# Mutational analysis of an antibody Fv designed against a PARP-type domain-containing protein

The target, from a Candidatus Rokubacteria bacterium protein of which it may be one domain: MNTQEALRRLIRRKLSDGRLPSDRIPTVWGTPSDGEKCDACDSILAKDQLLMEGTSLAGGRPVQFHVTCFQIWDEERRVLDGEAHRSSS

The starting Fv: VH: EVQLLESGGGLVQPGGSLRLSCAASGFTFSKYSMSWVRQAPGKGLEWVSTIKHGSDPSYDAESVKGRFTISRDNSKNTLYLQMNSLRAEDTAVYYCAKFIFEVTPDGSEFRYDPWGQGTLVTVSS VL: QSALTQPRSVSGSPGQSVTISCTGTRSDVGLFAYISWYQQHPGKAPKVIIYDVSRRPSGVPDRFSGSKSGNTASLTISGLQAEDEADYYCSAATDTPGLFGGGTKVTVL

The site comprised a strand and adjoining loops from R24 to E36, the stretch from K47 to M52, and a largely helical surface from H66 to R78. Binder residues are marked HC (heavy chain) or LC (light chain) and numbered sequentially along each chain; unmarked residues belong to the target.

All structures and binding outcomes below were predicted in silico, and none was measured. Each step mutated the best design so far, termed the reference, and was compared with it.

## 1. HC V103A and LC F32S

With HC V103A and LC F32S applied, predicted binding was greatly reduced. HC V103, in CDR-H3, had formed a backbone hydrogen bond with V28 and rested against F70, whereas LC F32 had only grazed Q71. The variant could not be placed reliably on the target. Both substitutions removed hydrophobic bulk, but their effects could not be separated, and the pair was discarded.

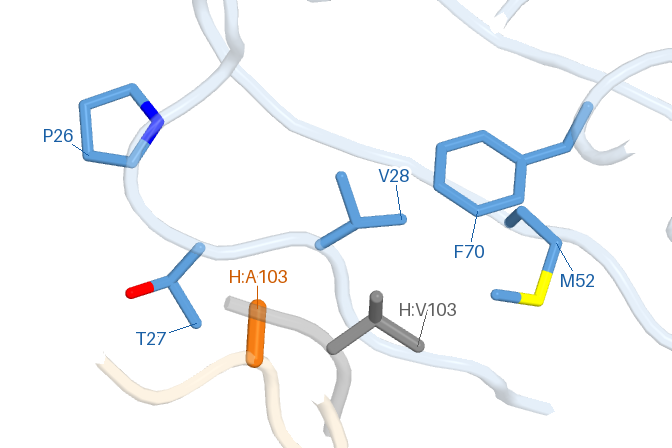
HC V103A near V28, M52 and F70, with the variant laid onto the earlier pose (old side chain gray, new orange, target residues blue). The close-ups each come from a single predicted structure, whose polar contacts are dashed; the discussion ignores those that don't recur across predictions.

## 2. HC F101E

With HC F101E, the computed affinity fell sharply. The phenylalanine, also in CDR-H3, had lain against G30, L50 and M52 while its backbone hydrogen-bonded to that of G30. No dependable pose emerged, plausibly because a carboxylate is costly to bury between leucine and methionine. The phenylalanine was retained.

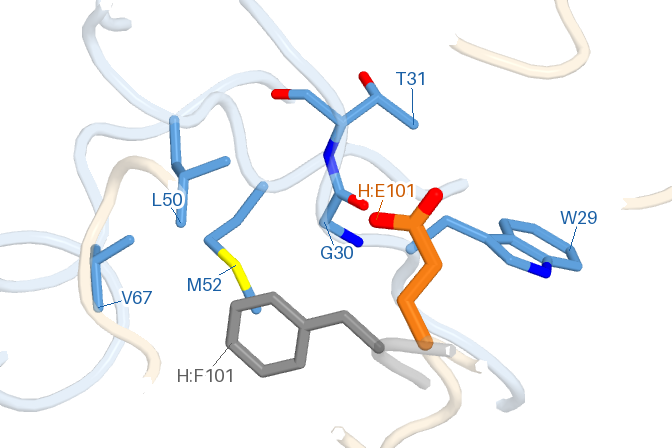
HC F101E near G30, L50 and M52, with the variant laid onto the earlier pose.

## 3. LC P97H

When introduced into CDR-L3, LC P97H had little effect on predicted binding. The proline had contacted D48, Q49 and L50; the histidine kept L50 and made a backbone hydrogen bond with D48. The new bond may have offset the lost packing, and the reference stood.

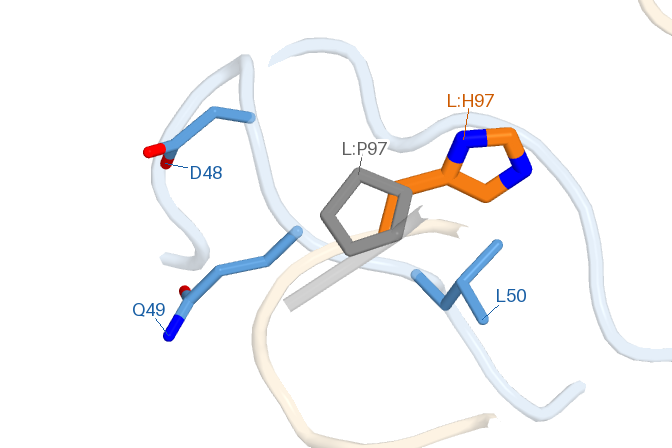
LC P97H beside D48, Q49 and L50.

## 4. LC T94S and LC D95A

It seemed from the prediction that the variant with LC T94S and LC D95A bound far less strongly than the reference. LC T94 had been marginal to L50 and V67, but LC D95 had hydrogen-bonded to T68 and to the backbone of V67 and T68. The variant's placement was uncertain. Alanine lacks a side-chain acceptor, which suggested a cause, although it was not tested alone. Neither mutation was kept.

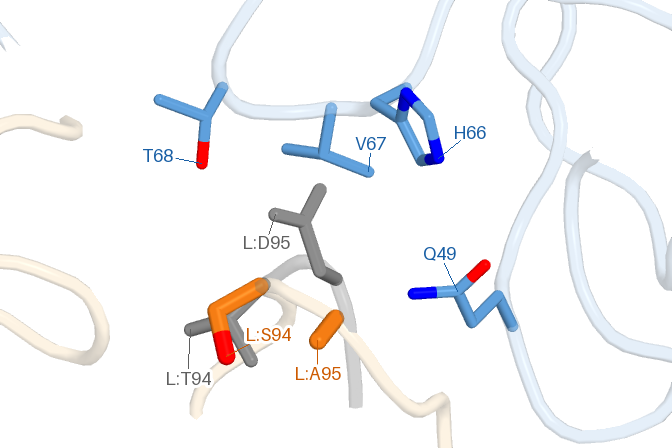
LC D95A and LC T94S near H66, V67 and T68.

## 5. HC S33D and LC T96S

With HC S33D and LC T96S, the binder was predicted to bind more avidly. In CDR-H1, a serine that skimmed T31 and P32 became an aspartate hydrogen-bonded to T31. LC S96 brushed D48 and L50, where threonine had made no stable contact. HC E102 also gained contact with T27, and LC D95 with H66. The hydrogen bond offered a possible but unisolated explanation. This design became the reference.

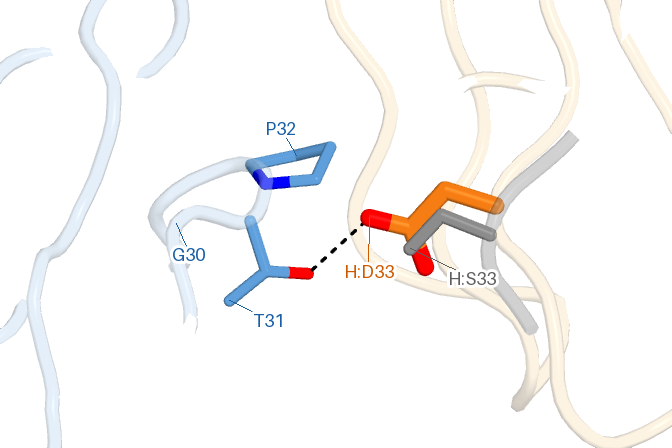
HC S33D beside G30, T31 and P32.

## 6. LC Y34E

Owing to LC Y34E, the modelled complex weakened greatly. The CDR-L1 tyrosine had covered V67 and Q71 on the target helix, whereas glutamate made no lasting contact. The contacts just gained with T27 and H66 were also lost, although HC T104 reached T27 and HC K52 bonded to the P32 backbone. A flexible, charged side chain apparently could not replace the ring, and the mutation was rejected.

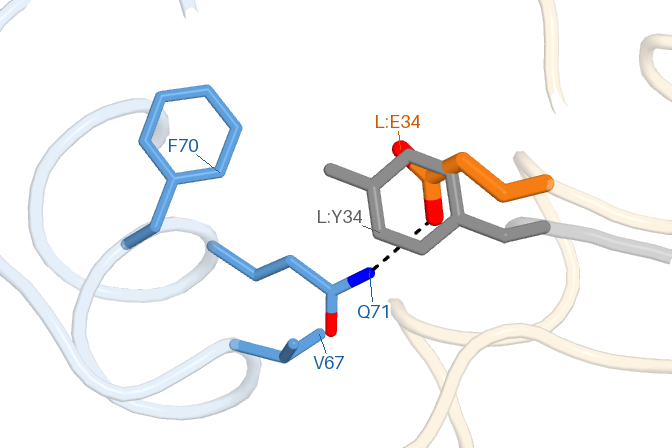
LC Y34E facing V67, F70 and Q71.

## 7. LC G30Y and LC T94W

With LC G30Y and LC T94W applied, predicted binding was reduced. Where glycine had made no steady contact, LC Y30 reached Q4 and I72 and hydrogen-bonded to R8. LC W94 remained as peripheral to L50 and V67 as the threonine had been, and HC Y59 gained D34. These added contacts did not explain the decline, and both mutations were dropped.

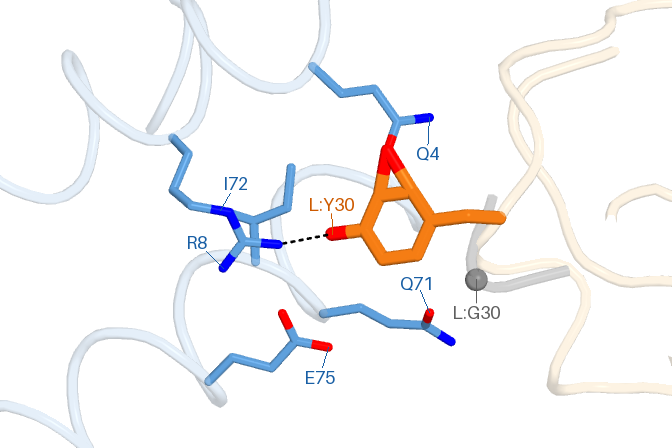
LC G30Y near Q4, R8 and I72.

## 8. LC Y34K

With LC Y34K, the computed affinity fell steeply. The tyrosine that had lain over V67 and Q71 was replaced, and no credible pose remained. Since either charge had now fared badly here, the likelier requirement was a broad, uncharged packing surface. The reference kept its tyrosine.

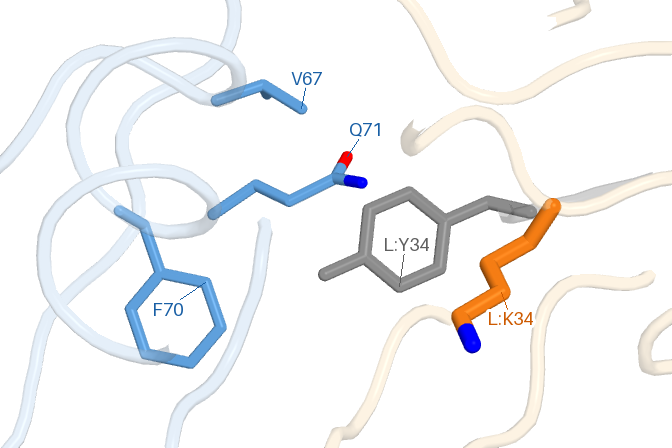
LC Y34K near V67, F70 and Q71.

## 9. HC F101P

When introduced into CDR-H3, HC F101P severely impaired predicted binding. The variant had no well-defined pose. Proline lacks the reach of phenylalanine toward L50 and M52, and its constrained backbone, without an amide hydrogen, may have disrupted pairing with G30. Together with the glutamate result, this pointed to a need for a large hydrophobic residue. The mutation was discarded.

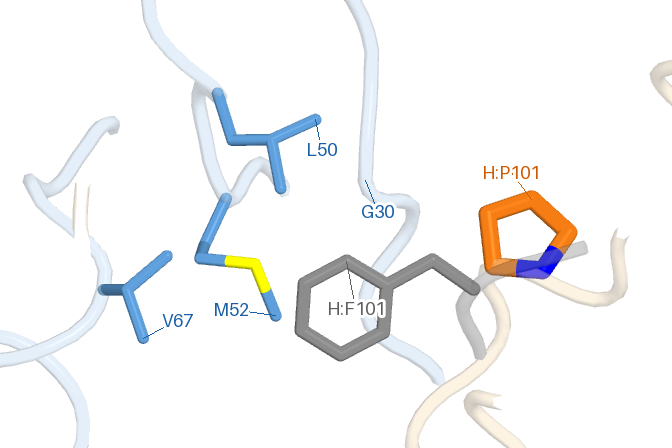
HC F101P near G30, L50 and M52.

## 10. HC P105D

The HC P105D variant appeared, in the model, to bind more strongly than the reference. This CDR-H3 proline had rested against R24 and P26. Aspartate kept the R24 contact and formed salt bridges with R24, R77 and R78, while contact with T27 passed from HC E102 to HC T104. As the mutation came alone, the gain was attributable to it, most likely through charge complementarity with the arginine cluster. It was carried into the new reference.

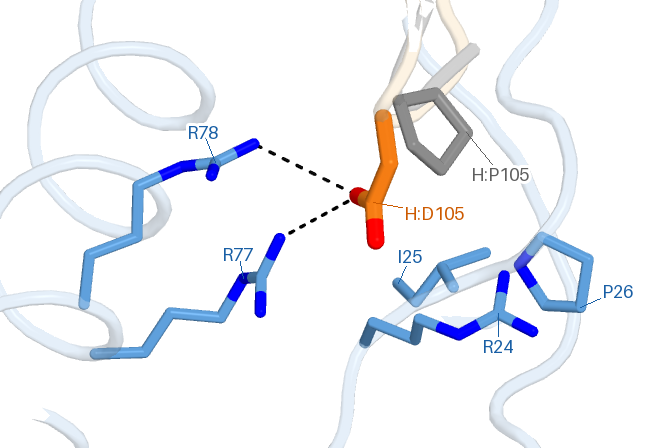
HC P105D among R24, P26, R77 and R78.

## 11. HC D33L and HC K52H

With HC D33L and HC K52H, the binder was expected to bind less avidly. Leucine exchanged the hydrogen bond to T31 for packing against T31 and P32. In CDR-H2, HC K52 had contacted both residues, but histidine only grazed T31, and HC T50 lost P32. The hold on this segment seemed looser, though neither mutation could be singled out. The reference was unchanged.

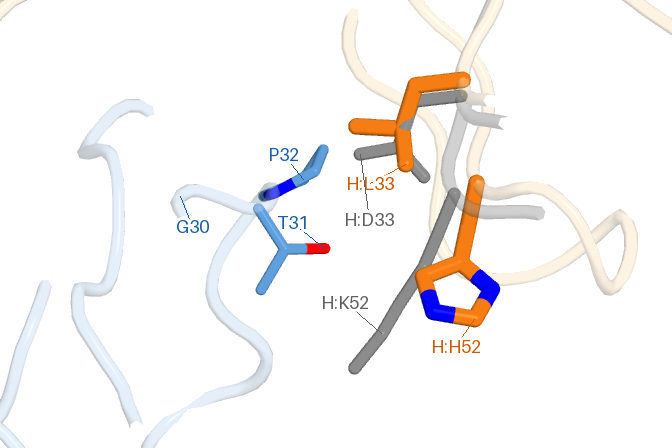
HC D33L and HC K52H beside T31 and P32.

## 12. HC E102R and HC G107T

Owing to HC E102R and HC G107T together, the predicted complex strengthened. Glutamate had contacted W29, and arginine spanned both T27 and W29, a plausible fit for a long side chain whose cationic end can lie against an indole ring. HC residue 107 made no steady contact before or after, but could have influenced loop shape. The improvement came although HC D105 moved near the like-charged D74, HC T104 lost T27 and LC D95 lost H66. Both mutations entered the reference.

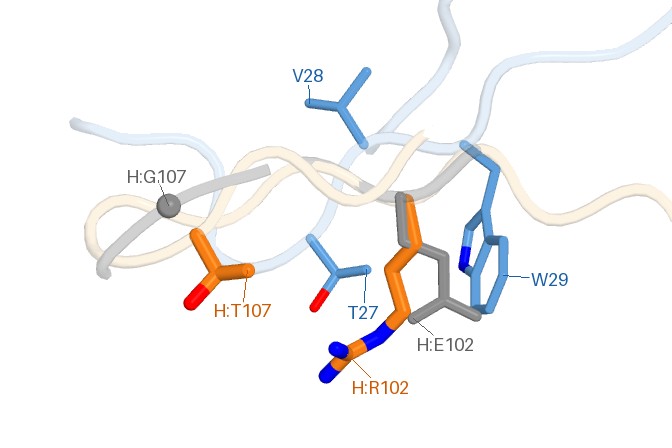
HC E102R and HC G107T, shown with T27, V28 and W29.

## 13. HC V103F and LC P97T

With HC V103F and LC P97T applied, computed binding was much reduced. Phenylalanine preserved the V28 backbone bond and F70 contact and added packing with V28 and M52, while threonine weakened the proline's contact with D48. CDR-H2 rearranged: it gained W29, D34 and a salt bridge to E53, but HC K52 and HC P57 lost P32, and HC P57 lost S33. The larger ring may have displaced the binder, although the LC mutation could also have contributed. Neither was retained.

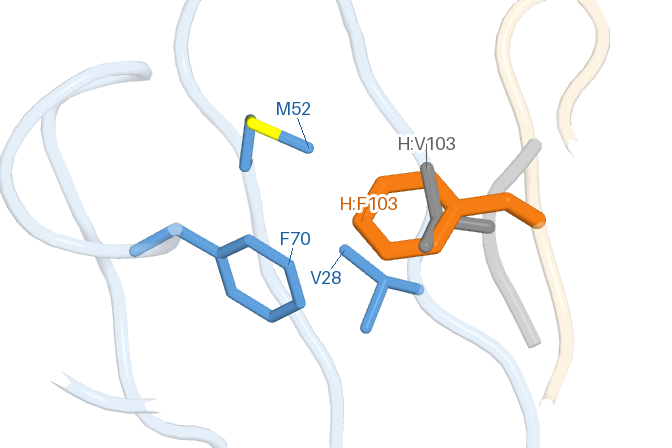
HC V103F near V28, M52 and F70.

## 14. HC Y59D and HC R102Y

With HC Y59D and HC R102Y, the predicted affinity stayed about where it was. The CDR-H2 tyrosine had spanned P32 and K47 through L50, whereas aspartate only skimmed K47. HC Y102 preserved contact with T27 and W29. Elsewhere, HC P57 lost P32 and S33 and HC K52 traded T31 for a bond to the P32 backbone, while HC T104 regained T27 and LC D95 regained H66. Either the broad HC Y59 contact was dispensable or its loss was compensated. The reference stood.

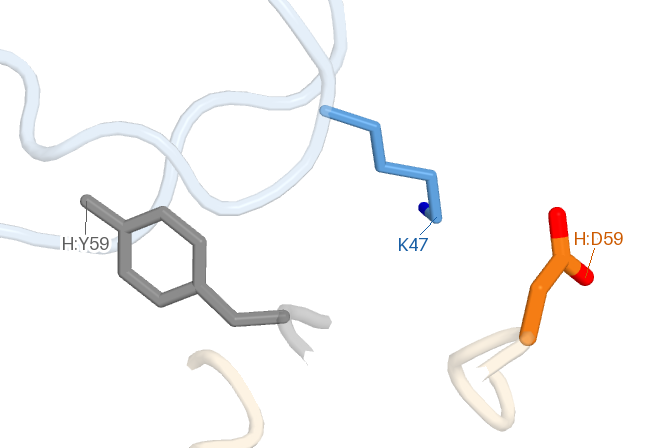
HC Y59D near K47, with the old binder laid onto the new pose.

## 15. HC F99L and HC R102K

When introduced together, HC F99L and HC R102K impaired modelled binding. Leucine lost the contact that HC F99 had made with L50, and HC T50 lost P32. Lysine retained both the charge of arginine and its contacts with T27 and W29. The loss at L50 was the more visible cause, but a specific role for the guanidinium group could not be excluded. Both mutations were rejected.

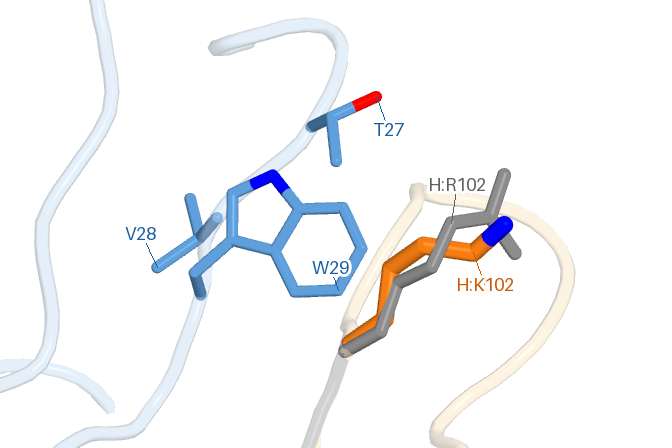
HC R102K beside T27, V28 and W29.

## 16. HC D33S and HC P57V

The variant with HC D33S and HC P57V seemed, by prediction, to bind about as strongly as the reference. Restoring serine removed the T31 hydrogen bond, valine kept the proline's contacts with P32 and D34 but not S33, and HC Y32 gained W29. The T31 bond therefore appeared nonessential in this setting, which cautioned against crediting it with step 5. The reference was kept.

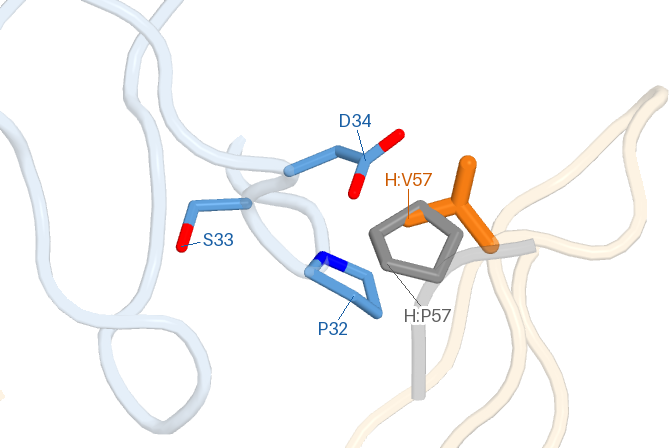
HC P57V beside P32, S33 and D34.

## 17. LC F32T and LC D95F

With LC F32T and LC D95F, the binder was predicted to bind less avidly. Threonine made a new contact with Q71. LC F95 gave up the hydrogen bonds to V67 and T68 for a backbone bond with L50, and HC P57 lost P32 and S33. The decline agreed with step 4 in suggesting a role for the aspartate, although a second mutation was again present. The pair was discarded.

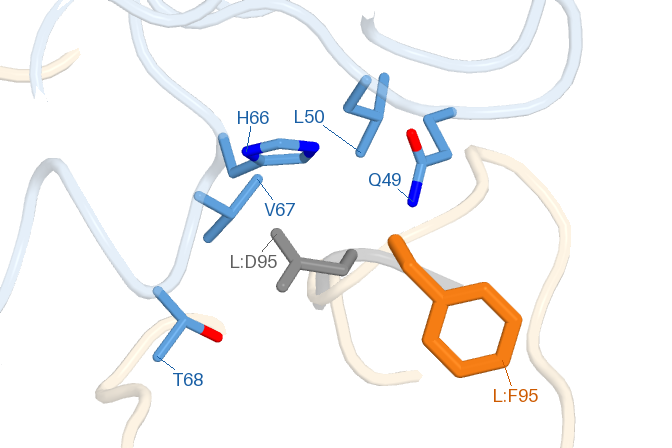
LC D95F near L50, V67 and T68.

## 18. HC S58A and LC S96T

After HC S58A and LC S96T, the computed complex stayed essentially as before. Alanine lost slight contacts with P32 and K47, the restored threonine brushed D48 and L50 where serine had brushed D48, and LC V29 gained T68 and I72. Both mutated positions appeared peripheral and tolerant of these small changes, and the reference was retained.

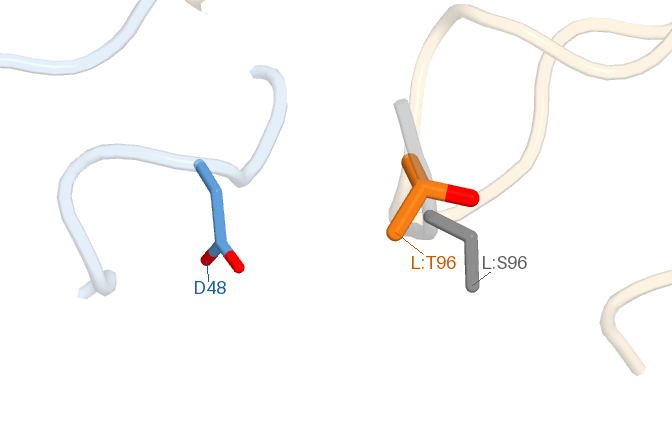
LC S96T beside D48.

## The best design and the preferences of the target

The best design was the reference established in step 12, carrying HC S33D, HC E102R, HC P105D, HC G107T and LC T96S. It was predicted to bind far better than the starting Fv, with a confidently modelled interface.

Its sequence: VH: EVQLLESGGGLVQPGGSLRLSCAASGFTFSKYDMSWVRQAPGKGLEWVSTIKHGSDPSYDAESVKGRFTISRDNSKNTLYLQMNSLRAEDTAVYYCAKFIFRVTDDTSEFRYDPWGQGTLVTVSS VL: QSALTQPRSVSGSPGQSVTISCTGTRSDVGLFAYISWYQQHPGKAPKVIIYDVSRRPSGVPDRFSGSKSGNTASLTISGLQAEDEADYYCSAATDSPGLFGGGTKVTVL

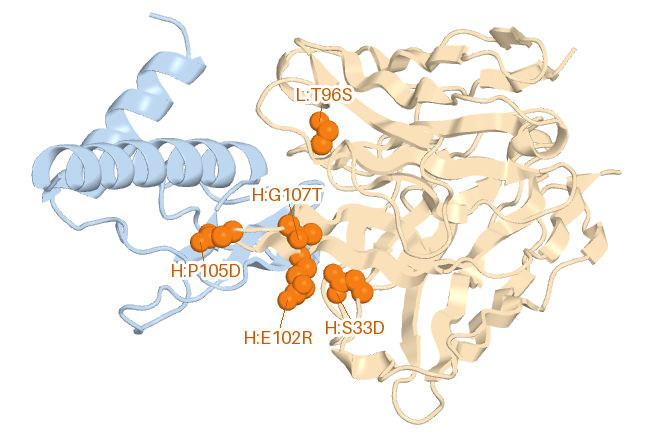
The whole final complex, with the target in pale blue, the binder in pale orange and the side chains differing from the start as orange spheres.

The predictions favored a CDR-H3 paired through its backbone with V28 and G30, a large hydrophobic residue at HC 101 against L50 and M52, and a tyrosine at LC 34 over V67 and Q71. They also favored an acidic residue at HC 105 facing R24, R77 and R78, the only improvement traced to a single mutation.

Evidence from paired mutations, and thus less certain, supported valine at HC 103 against F70, phenylalanine at HC 99 against L50, and aspartate at LC 95 bonding to V67 and T68. It also supported arginine or possibly tyrosine at HC 102 along T27 and W29, and preserving the contacts of HC D33 and HC K52 around T31 and P32 rather than replacing both residues. HC 57, HC 58, HC 59, LC 96 and LC 97 each tolerated a substitution.

The predictions most clearly disfavored glutamate or proline at HC 101 and either charge at LC 34. Nor did they reward extra contact for its own sake: variants with added aromatic bulk at HC 103, or at LC 30 and LC 94, touched more of the target locally yet were predicted to bind less well.